# Reshaping a minibinder against a Bacillales thioredoxin

A loop phenylalanine is the landmark of this site on thioredoxin from Bacillales. It shares its loop with a leucine, and nearby are a short helix and a strand with several charged residues. The binder is a helical minibinder of 85 residues.

Target sequence: MKKLTLLSEVKDHVETNPVSLLFIKMANCGVCDATLEKTVQLLQSYPEIPAGVVSIEDTPSLAGEWLVFTAPTILLFMEGKEVHRQSRIVVFGELENALHRAKKVSTE

Starting binder: RSAEFRRRFVREVGREIKRRLEELGIEASPDISANELEFRIFQVARPVIEEFFRELGLDPYGDPELEHELGEAILRLVDRPIAQQ

In silico complex, binder last:
């Protein structure tokens, strides 16, 4: 999973890919790290979906750009638009459903 | 330092978000997941916050305490108990 540190990198990730996932974490967050590991594992079944990880400390403007106020937060984008969001507690069955739908629509 | 101002601002934003949710019929139900409700609430919240930001000239990006309070207020709308089903 690519580490993004600048808002411009995050915007490029979201805007230039037909489907993209953004994982937002914070430093010293065990839940974030555990959730990230599971997300990376799930994404092995979706190699066509680019994913980036961002620490809130590196990109404080995420709040205004995508309303990211907590960690972990997972956002899924299609054509630059948010189509799926989970904050704090991630239900991976719902994440997988969202990834599957995004993949299916993007290949049409 | 303007804790009272931040709390009042966040309260007004939250009130407007709630008003729009009611207008659109967006509420907790057994037929939608908590994550889907969260997504729908944030879709309503974004334009509200942008309108208030524009009207008042506020920039939440530079105020971590305001950002935290906004986040708490929005997430309370998501976490609202489904007391009556």
């Amino acid at each position: 999973m690519k580490k993004l540190t600048l808002l411009s990198e995050v915007k490029d990730h979201v805007e230039t890919n037909p489907v993209s996932l953004l994982f937002i974490k914070m430093a010293n967050c065990g839940v974030c790290d555990a959730t990230l590991e599971k997300t990376v594992q799930l994404l092995q079944s979706y190699p066509e979906i680019p994913a980036g990880v961002v620490s809130i400390e590196d990109t404080p403007s995420l709040a205004g750009e995508w309303l990211v106020f907590t960690a972990p937060t997972i956002l899924l984008f299609m054509e630059g638009k948010e189509v799926h969001r989970q904050s704090r507690i991630v239900v991976f069955g719902e994440l997988e459903n969202a990834l599957h739908r995004a993949k299916k629509v993007s290949t049409e | 330092r303007s804790a009272e101002f931040r709390r009042r601002f966040v309260r007004e934003v939250g009130r407007e978000i709630k008003r729009r949710l009611e207008e659109l019929g967006i509420e907790a139900s057994p037929d939608i997941s908590a994550n889907e409700l969260e997504f729908r609430i944030f879709q309503v919240a974004r334009p509200v916050i942008e309108e208030f930001f524009r009207e008042l000239g506020l920039d939440p990006y530079g105020d971590p305490e305001l950002e935290h309070e906004l986040g708490e207020a929005i997430l309370r709308l998501v976490d609202r108990p489904i007391a009556q089903q």

All structures and effects described here are model predictions, with no experimental test behind them. Each step makes one or more swaps in the current lead, the best design up to that point, and is compared with it. The first lead is the starting binder, which has no reliable modelled position on the target.

## Step 1: F39I + F42W + R46H + Y61I

Three swaps fall in binder helix 2 and one in the following loop, none with known contacts. The result is a predicted loss. The variant has no dependable placement either, so contacts cannot explain it.

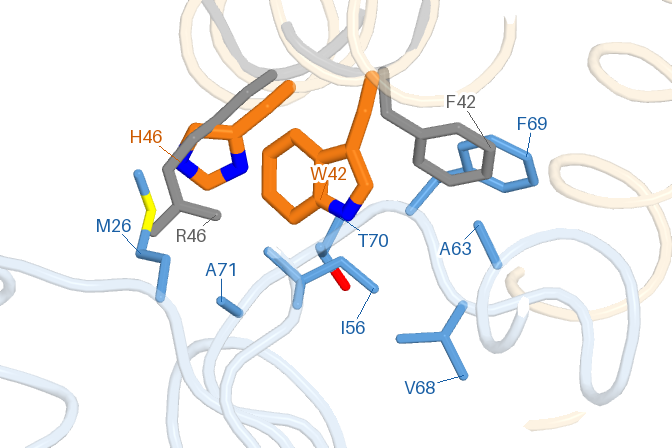
F42W and R46H near target V68, F69 and T70, with old side chains gray, new ones orange and target residues blue. Each close-up shows one of several predicted models, with close polar atoms joined by dashes; the text goes by what most predictions agree on, which may be fewer bonds.

## Step 2: N35D

Binder N35, in helix 2 and without an assigned partner, trades its amide for a negative charge of similar size. The predicted effect is negative. With the docking still uncertain, the cause stays open.

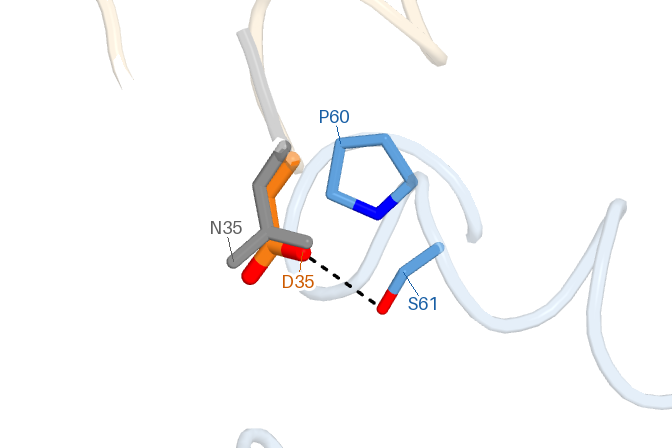
N35D shown with target P60 and S61.

## Step 3: L75V

In binder helix 3, L75, whose contacts are also unknown, becomes a shorter, β-branched valine. This brings a predicted loss, again without a trustworthy complex. Valine's weaker preference for helices may contribute.

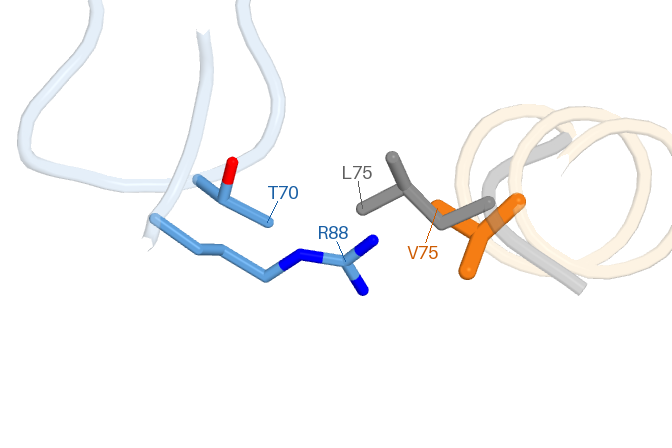
L75V beside target T70 and R88.

## Step 4: F42Q + R54E

Binder helix 2 exchanges an aromatic ring for an amide and reverses a charge, at positions with no established partners. A predicted loss follows. The interface remains unresolved, and neither swap can be singled out.

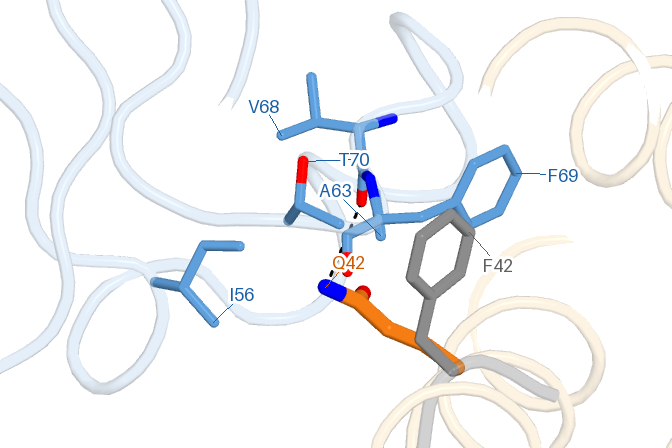
F42Q with target A63, V68 and F69.

## Step 5: F39H + F42W

Binder F39 becomes more polar and F42 bulkier, with no known contacts for either beforehand. The predicted effect is negative, and the model offers no firm geometry to say why.

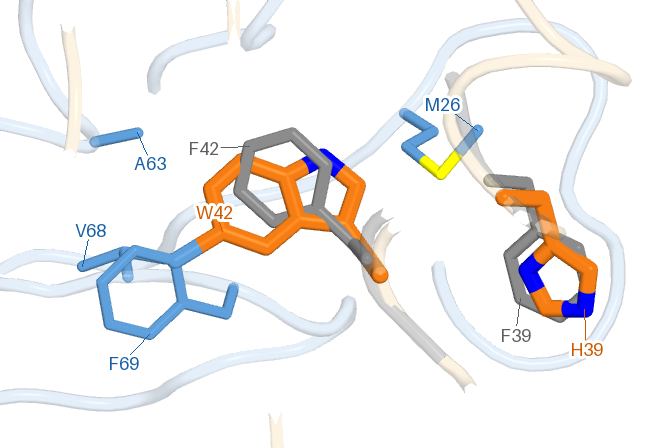
F39H and F42W near target M26, V68 and F69.

## Step 6: P60R

Binder P60, in the loop between helices 2 and 3, has no defined partner and becomes arginine. This is a large predicted gain, and the variant becomes the current lead.

The binder now takes a definite position, with R60 resting against target G64 and hydrogen bonding to its backbone. Glycine leaves its backbone accessible, which probably suits a long side chain able to donate a hydrogen bond. Removing proline may also let the loop adjust.

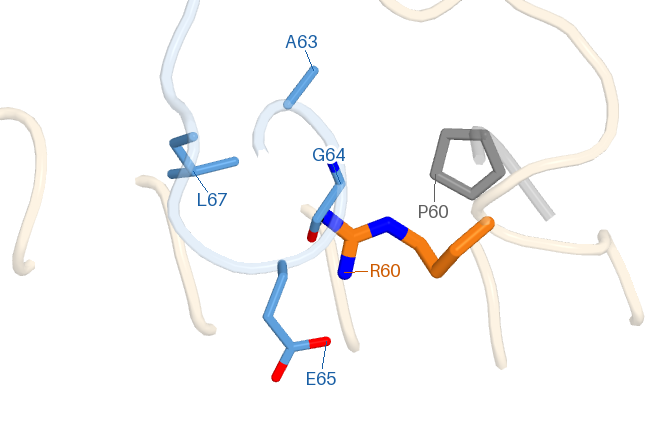
P60R with target A63, G64, E65 and L67.

## Step 7: F39R + R46M + R60N + V78K

Binder F39 lies on the target strand at E82, V83 and H84. Binder R46 bonds to the backbone of target E65 but sits near positive R85. Binder R60 holds target G64, and V78 grazes target R88.

Swapping all four gives a large predicted loss, and the binder no longer docks reliably. Disturbing the strand and helix contacts together is a plausible cause, though the shares cannot be separated.

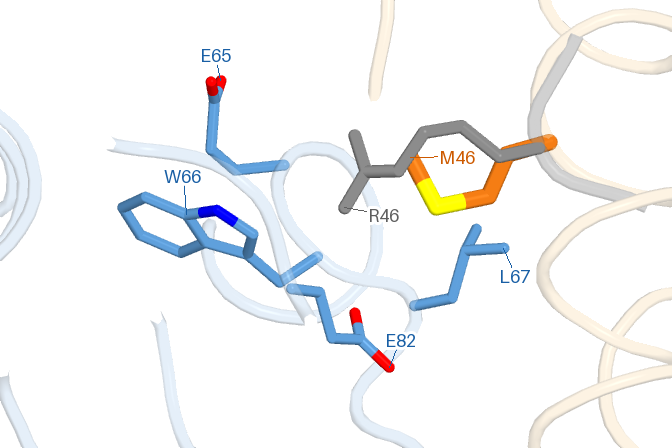
R46M among target E65, W66, L67 and E82.

## Step 8: E38M + E67A

Binder E38, in helix 2, leans on target R85 and hydrogen bonds to S87. Binder E67, in helix 3, only brushes target A63, G64 and F69. The predicted effect is strongly negative, and no credible placement survives. Methionine cannot reproduce glutamate's polar bonding, which makes E38M the likelier suspect, but it is not tested alone.

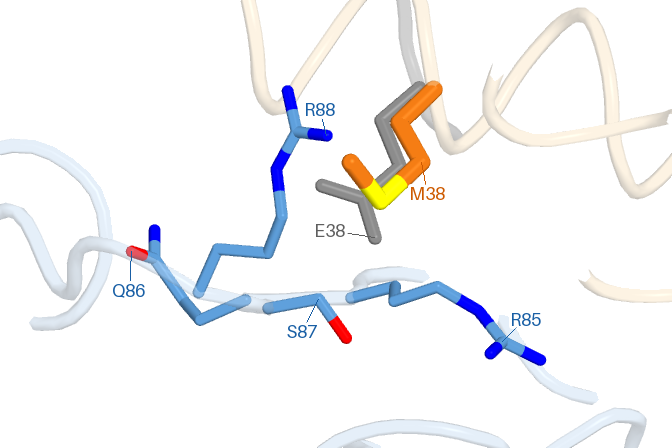
E38M beside target R85, Q86, S87 and R88.

## Step 9: Q43R + Y61K

Binder Q43 makes slight contact with target E82, while binder Y61 covers target S61 and G64 and hydrogen bonds to E65. The pair yields a predicted loss.

Neither new side chain finds a lasting partner, and binder I74 comes off target F69. Placing positive charges near target glutamates apparently does not make up for the lost fit.

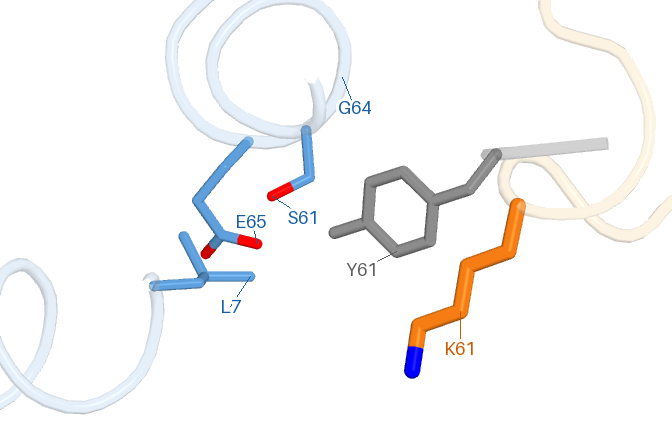
Y61K with target L7, S61, G64 and E65.

## Step 10: I74M + D79Q

In binder helix 3, I74 sits against target F69 and D79 forms a salt bridge with target R88. Replacing them produces a large predicted loss and leaves the docking uncertain. Neutral glutamine cannot keep the salt bridge, a likely cost, although the more flexible methionine may share the blame.

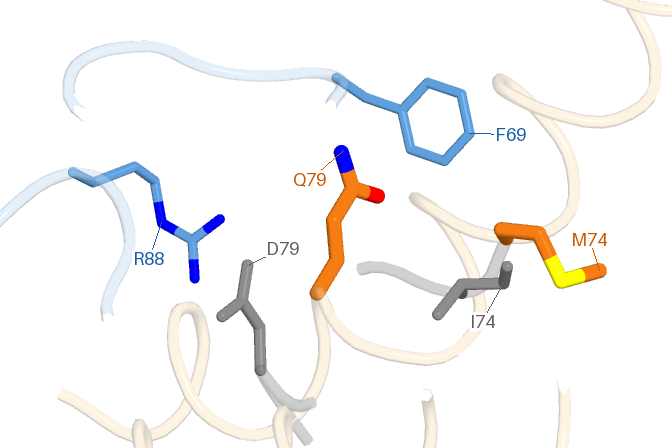
I74M and D79Q with target F69 and R88.

## Step 11: R46V + R60Y

Both binder arginines hydrogen bond to the target backbone, R46 at E65 and R60 at G64. The predicted effect is sharply negative, with no dependable complex. Valine is short and nonpolar and tyrosine is bulky and stiff, so the pair probably fails to reproduce that hold on the target helix.

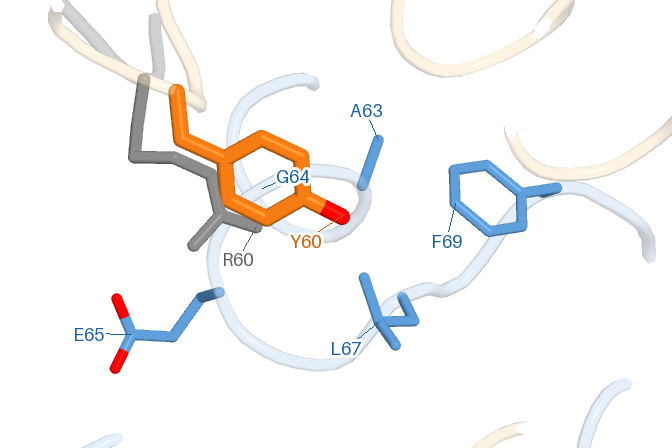
R60Y near target G64, E65, L67 and F69.

## Step 12: K18E + Y61N

Binder K18, in helix 1, has no persistent target contact. Binder Y61 touches target S61 and G64 and bonds to E65. Here there is a predicted gain, and both swaps enter the current lead.

Binder E18 stays off the interface, and N61 simply rests on target S61. These sparser contacts do not explain the gain. A compact amide may suit the loop, or the charge reversal may help indirectly.

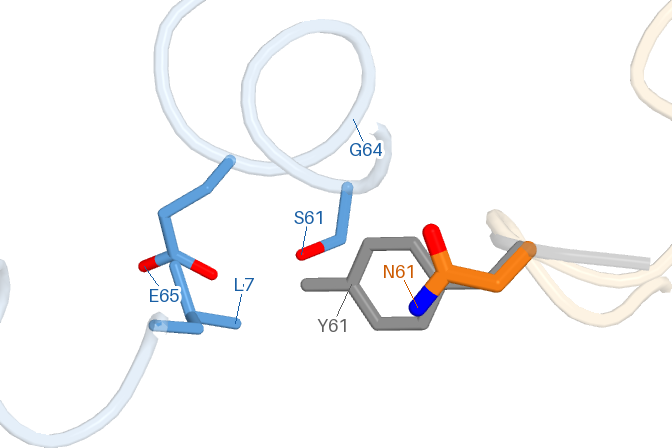
Y61N beside target S61, G64 and E65.

## Step 13: R46K + P64L + H68F + I74L

Binder R46 now bonds to the target's E65 backbone, lies against L67 and pairs with E82, while still close to R85. Binder P64 and H68 have no steady partners, and I74 contacts target F69. The predicted effect is positive, so all four carry forward.

Binder L64 reaches target P60, and F68 settles against target A63 and F69. Binder K46 keeps the packing on target L67, losing the salt bridge but also the closeness to R85. Binder L74 only skims target L67 and F69, and N61 gains a bond to the target's S61 backbone. Wider nonpolar coverage and less repulsion could both contribute.

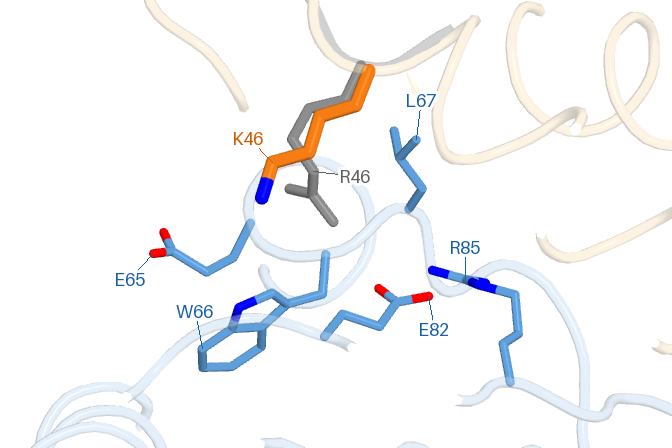
R46K among target E65, L67, E82 and R85.

## Step 14: E38Y + D79R

Binder E38 contacts target R85 and bonds to S87, and binder D79 pairs with target R88. Removing these acids causes a large predicted loss.

Binder Y38 lies against target R85 and S87 without the hydrogen bond, and R79 puts a positive charge beside target R88. This arginine-rich patch likely needs negative partners.

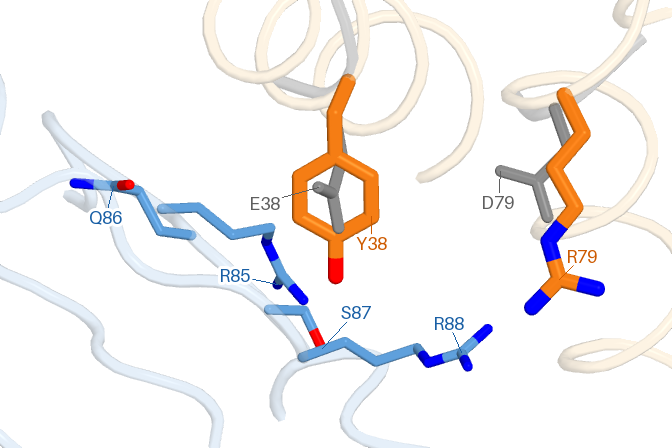
E38Y and D79R with target R85, S87 and R88.

## Step 15: F42M + E67I

Binder F42 sits among target L67, F69 and R85, while binder E67 lightly touches target A63, G64 and F69. The outcome is a predicted gain, and the current lead takes both swaps.

Binder M42 keeps the same neighbours, and I67 packs against target A63 and G64. Elsewhere, binder N35 gains bonds to the backbone of target S87 and I89, and E38 forms a salt bridge with target R88, while N61 loses its bonds to the target's S61 and G64 backbone. A flexible methionine and a nonpolar isoleucine may together let the binder seat better along the strand.

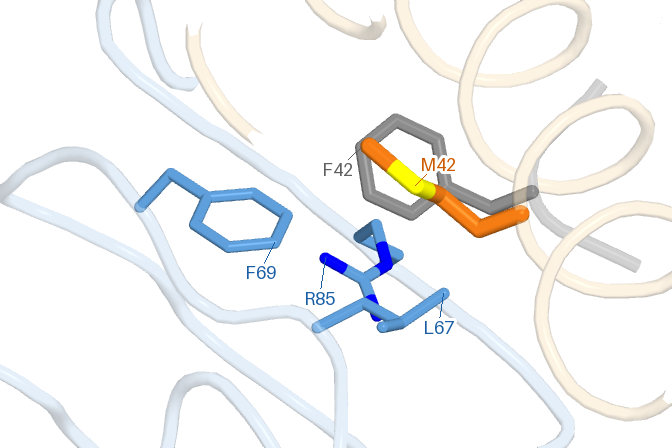
F42M among target L67, F69 and R85.

## Step 16: E38R + I67L

Binder E38 engages target R85, S87 and R88, and binder I67 rests on target A63 and G64. The predicted effect is strongly negative.

Binder R38 bonds to the target's S87 backbone but presses against R88, a like charge. The new leucine keeps isoleucine's partners and adds target F69, while binder N61 loses its bonds to target E65. Charge reversal is the likelier cause, in line with the other variants lacking E38.

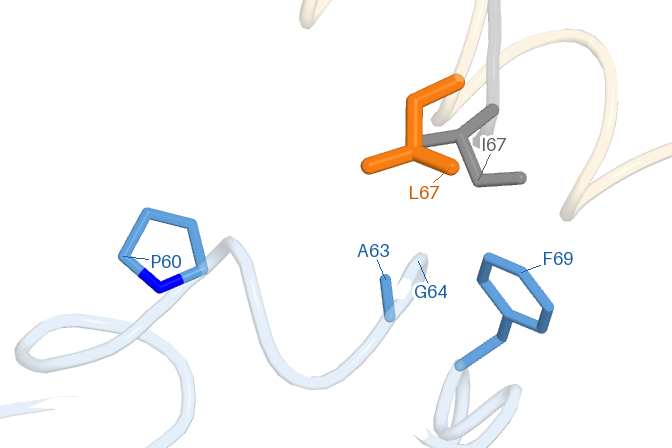
I67L with target P60, A63, G64 and F69.

## Step 17: R60S

Binder R60 lies on target G64, bonds to its backbone and by now also forms a salt bridge with target E65. Shortening it to serine gives a predicted loss.

Binder S60 scarcely reaches target G64, and K46 slips off target L67. Serine can donate a hydrogen bond but seems too short to do so here.

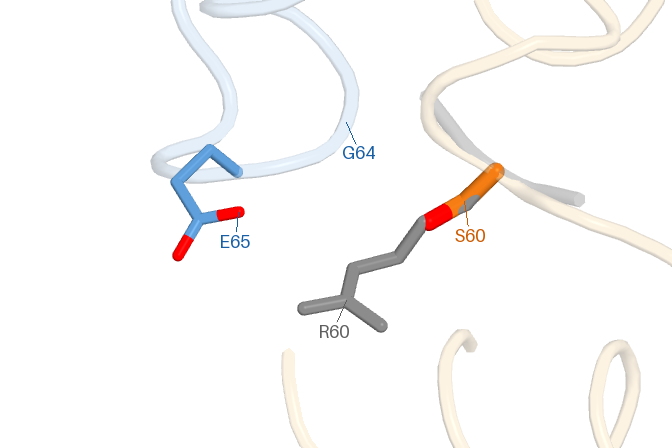
R60S beside target G64 and E65.

## Step 18: Q43R + R60Q

Binder Q43 grazes target E82, and R60 engages target G64 and E65. The predicted effect is roughly neutral, so the current lead stays.

Binder R43 has no lasting contact. Binder Q60 gives up the salt bridge but keeps the packing and backbone bond at target G64. Set beside serine, this suggests that reaching G64 matters more than charge, although Q43R complicates the comparison.

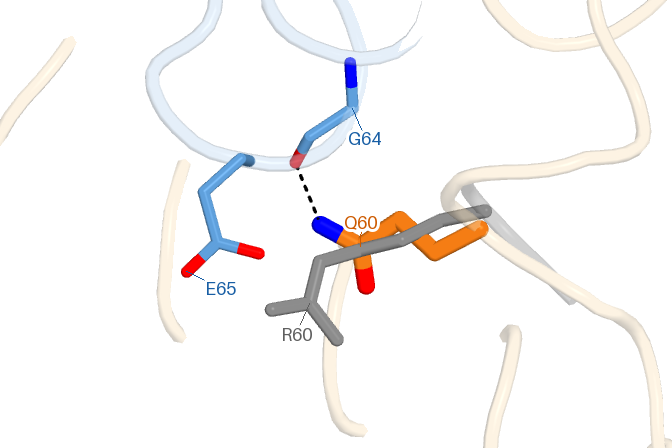
R60Q beside target G64 and E65.

## Step 19: F39I + D79H

Binder F39 spans the target strand from E82 to R85, and D79 pairs with target R88. A large predicted loss results, and the binder's position becomes unreliable. Isoleucine lacks the broad ring and histidine the negative charge, so either or both may be responsible.

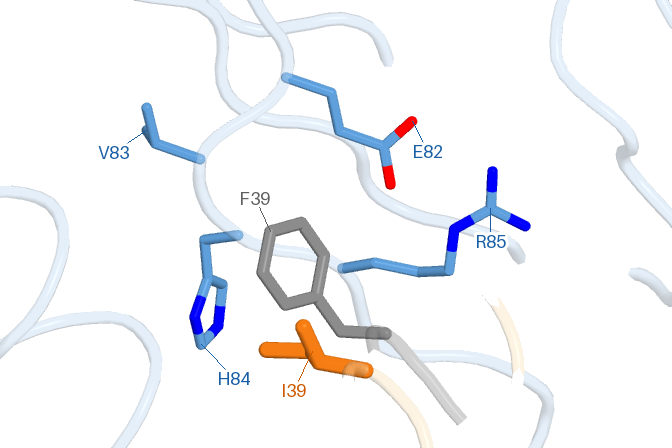
F39I along target E82, V83, H84 and R85.

## The resulting design

The best design comes from step 15 and carries K18E + F42M + R46K + P60R + Y61N + P64L + E67I + H68F + I74L. It shows a large predicted gain over the start and has a confidently modelled interface.

Final binder: RSAEFRRRFVREVGREIERRLEELGIEASPDISANELEFRIMQVAKPVIEEFFRELGLDRNGDLELIFELGEALLRLVDRPIAQQ

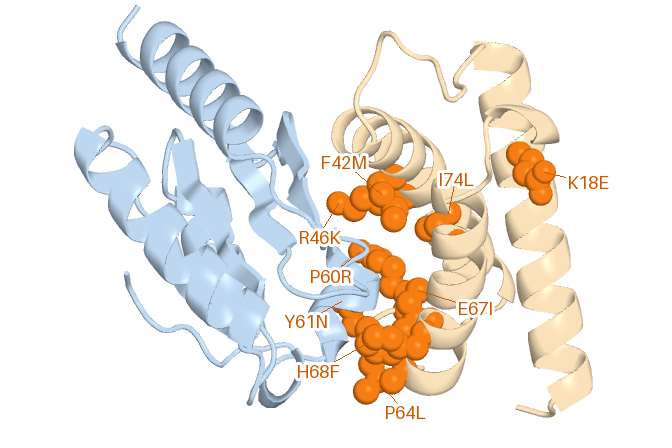
The whole final complex, with the target pale blue, the binder pale orange and side chains that differ from the start as orange spheres.

## What this target wants from a binder

At target G64, the predictions favor a long hydrogen bond donor at binder position 60. Arginine has the direct support of single swaps, and glutamine looks comparable. Nearby, binder N61 and K46 bond to the backbone of target E65 in the final model.

Around target P60, A63, L67 and F69, they favor nonpolar side chains, supplied by binder M42, I49, L64, I67, F68 and L75. Several arrive in combination, so their individual worth is uncertain.

Along the target strand and the loop after it, they favor keeping an aromatic ring at binder position 39, an amide at 35 for target Q86, S87 and I89, and acids at 38 and 79 facing target R88. The evidence for the ring and the acids comes from combined swaps.

The predictions argue against proline or serine at binder position 60, aspartate at 35 and valine at 75. Every variant that neutralizes or reverses either acid facing target R88 suffers a large predicted loss.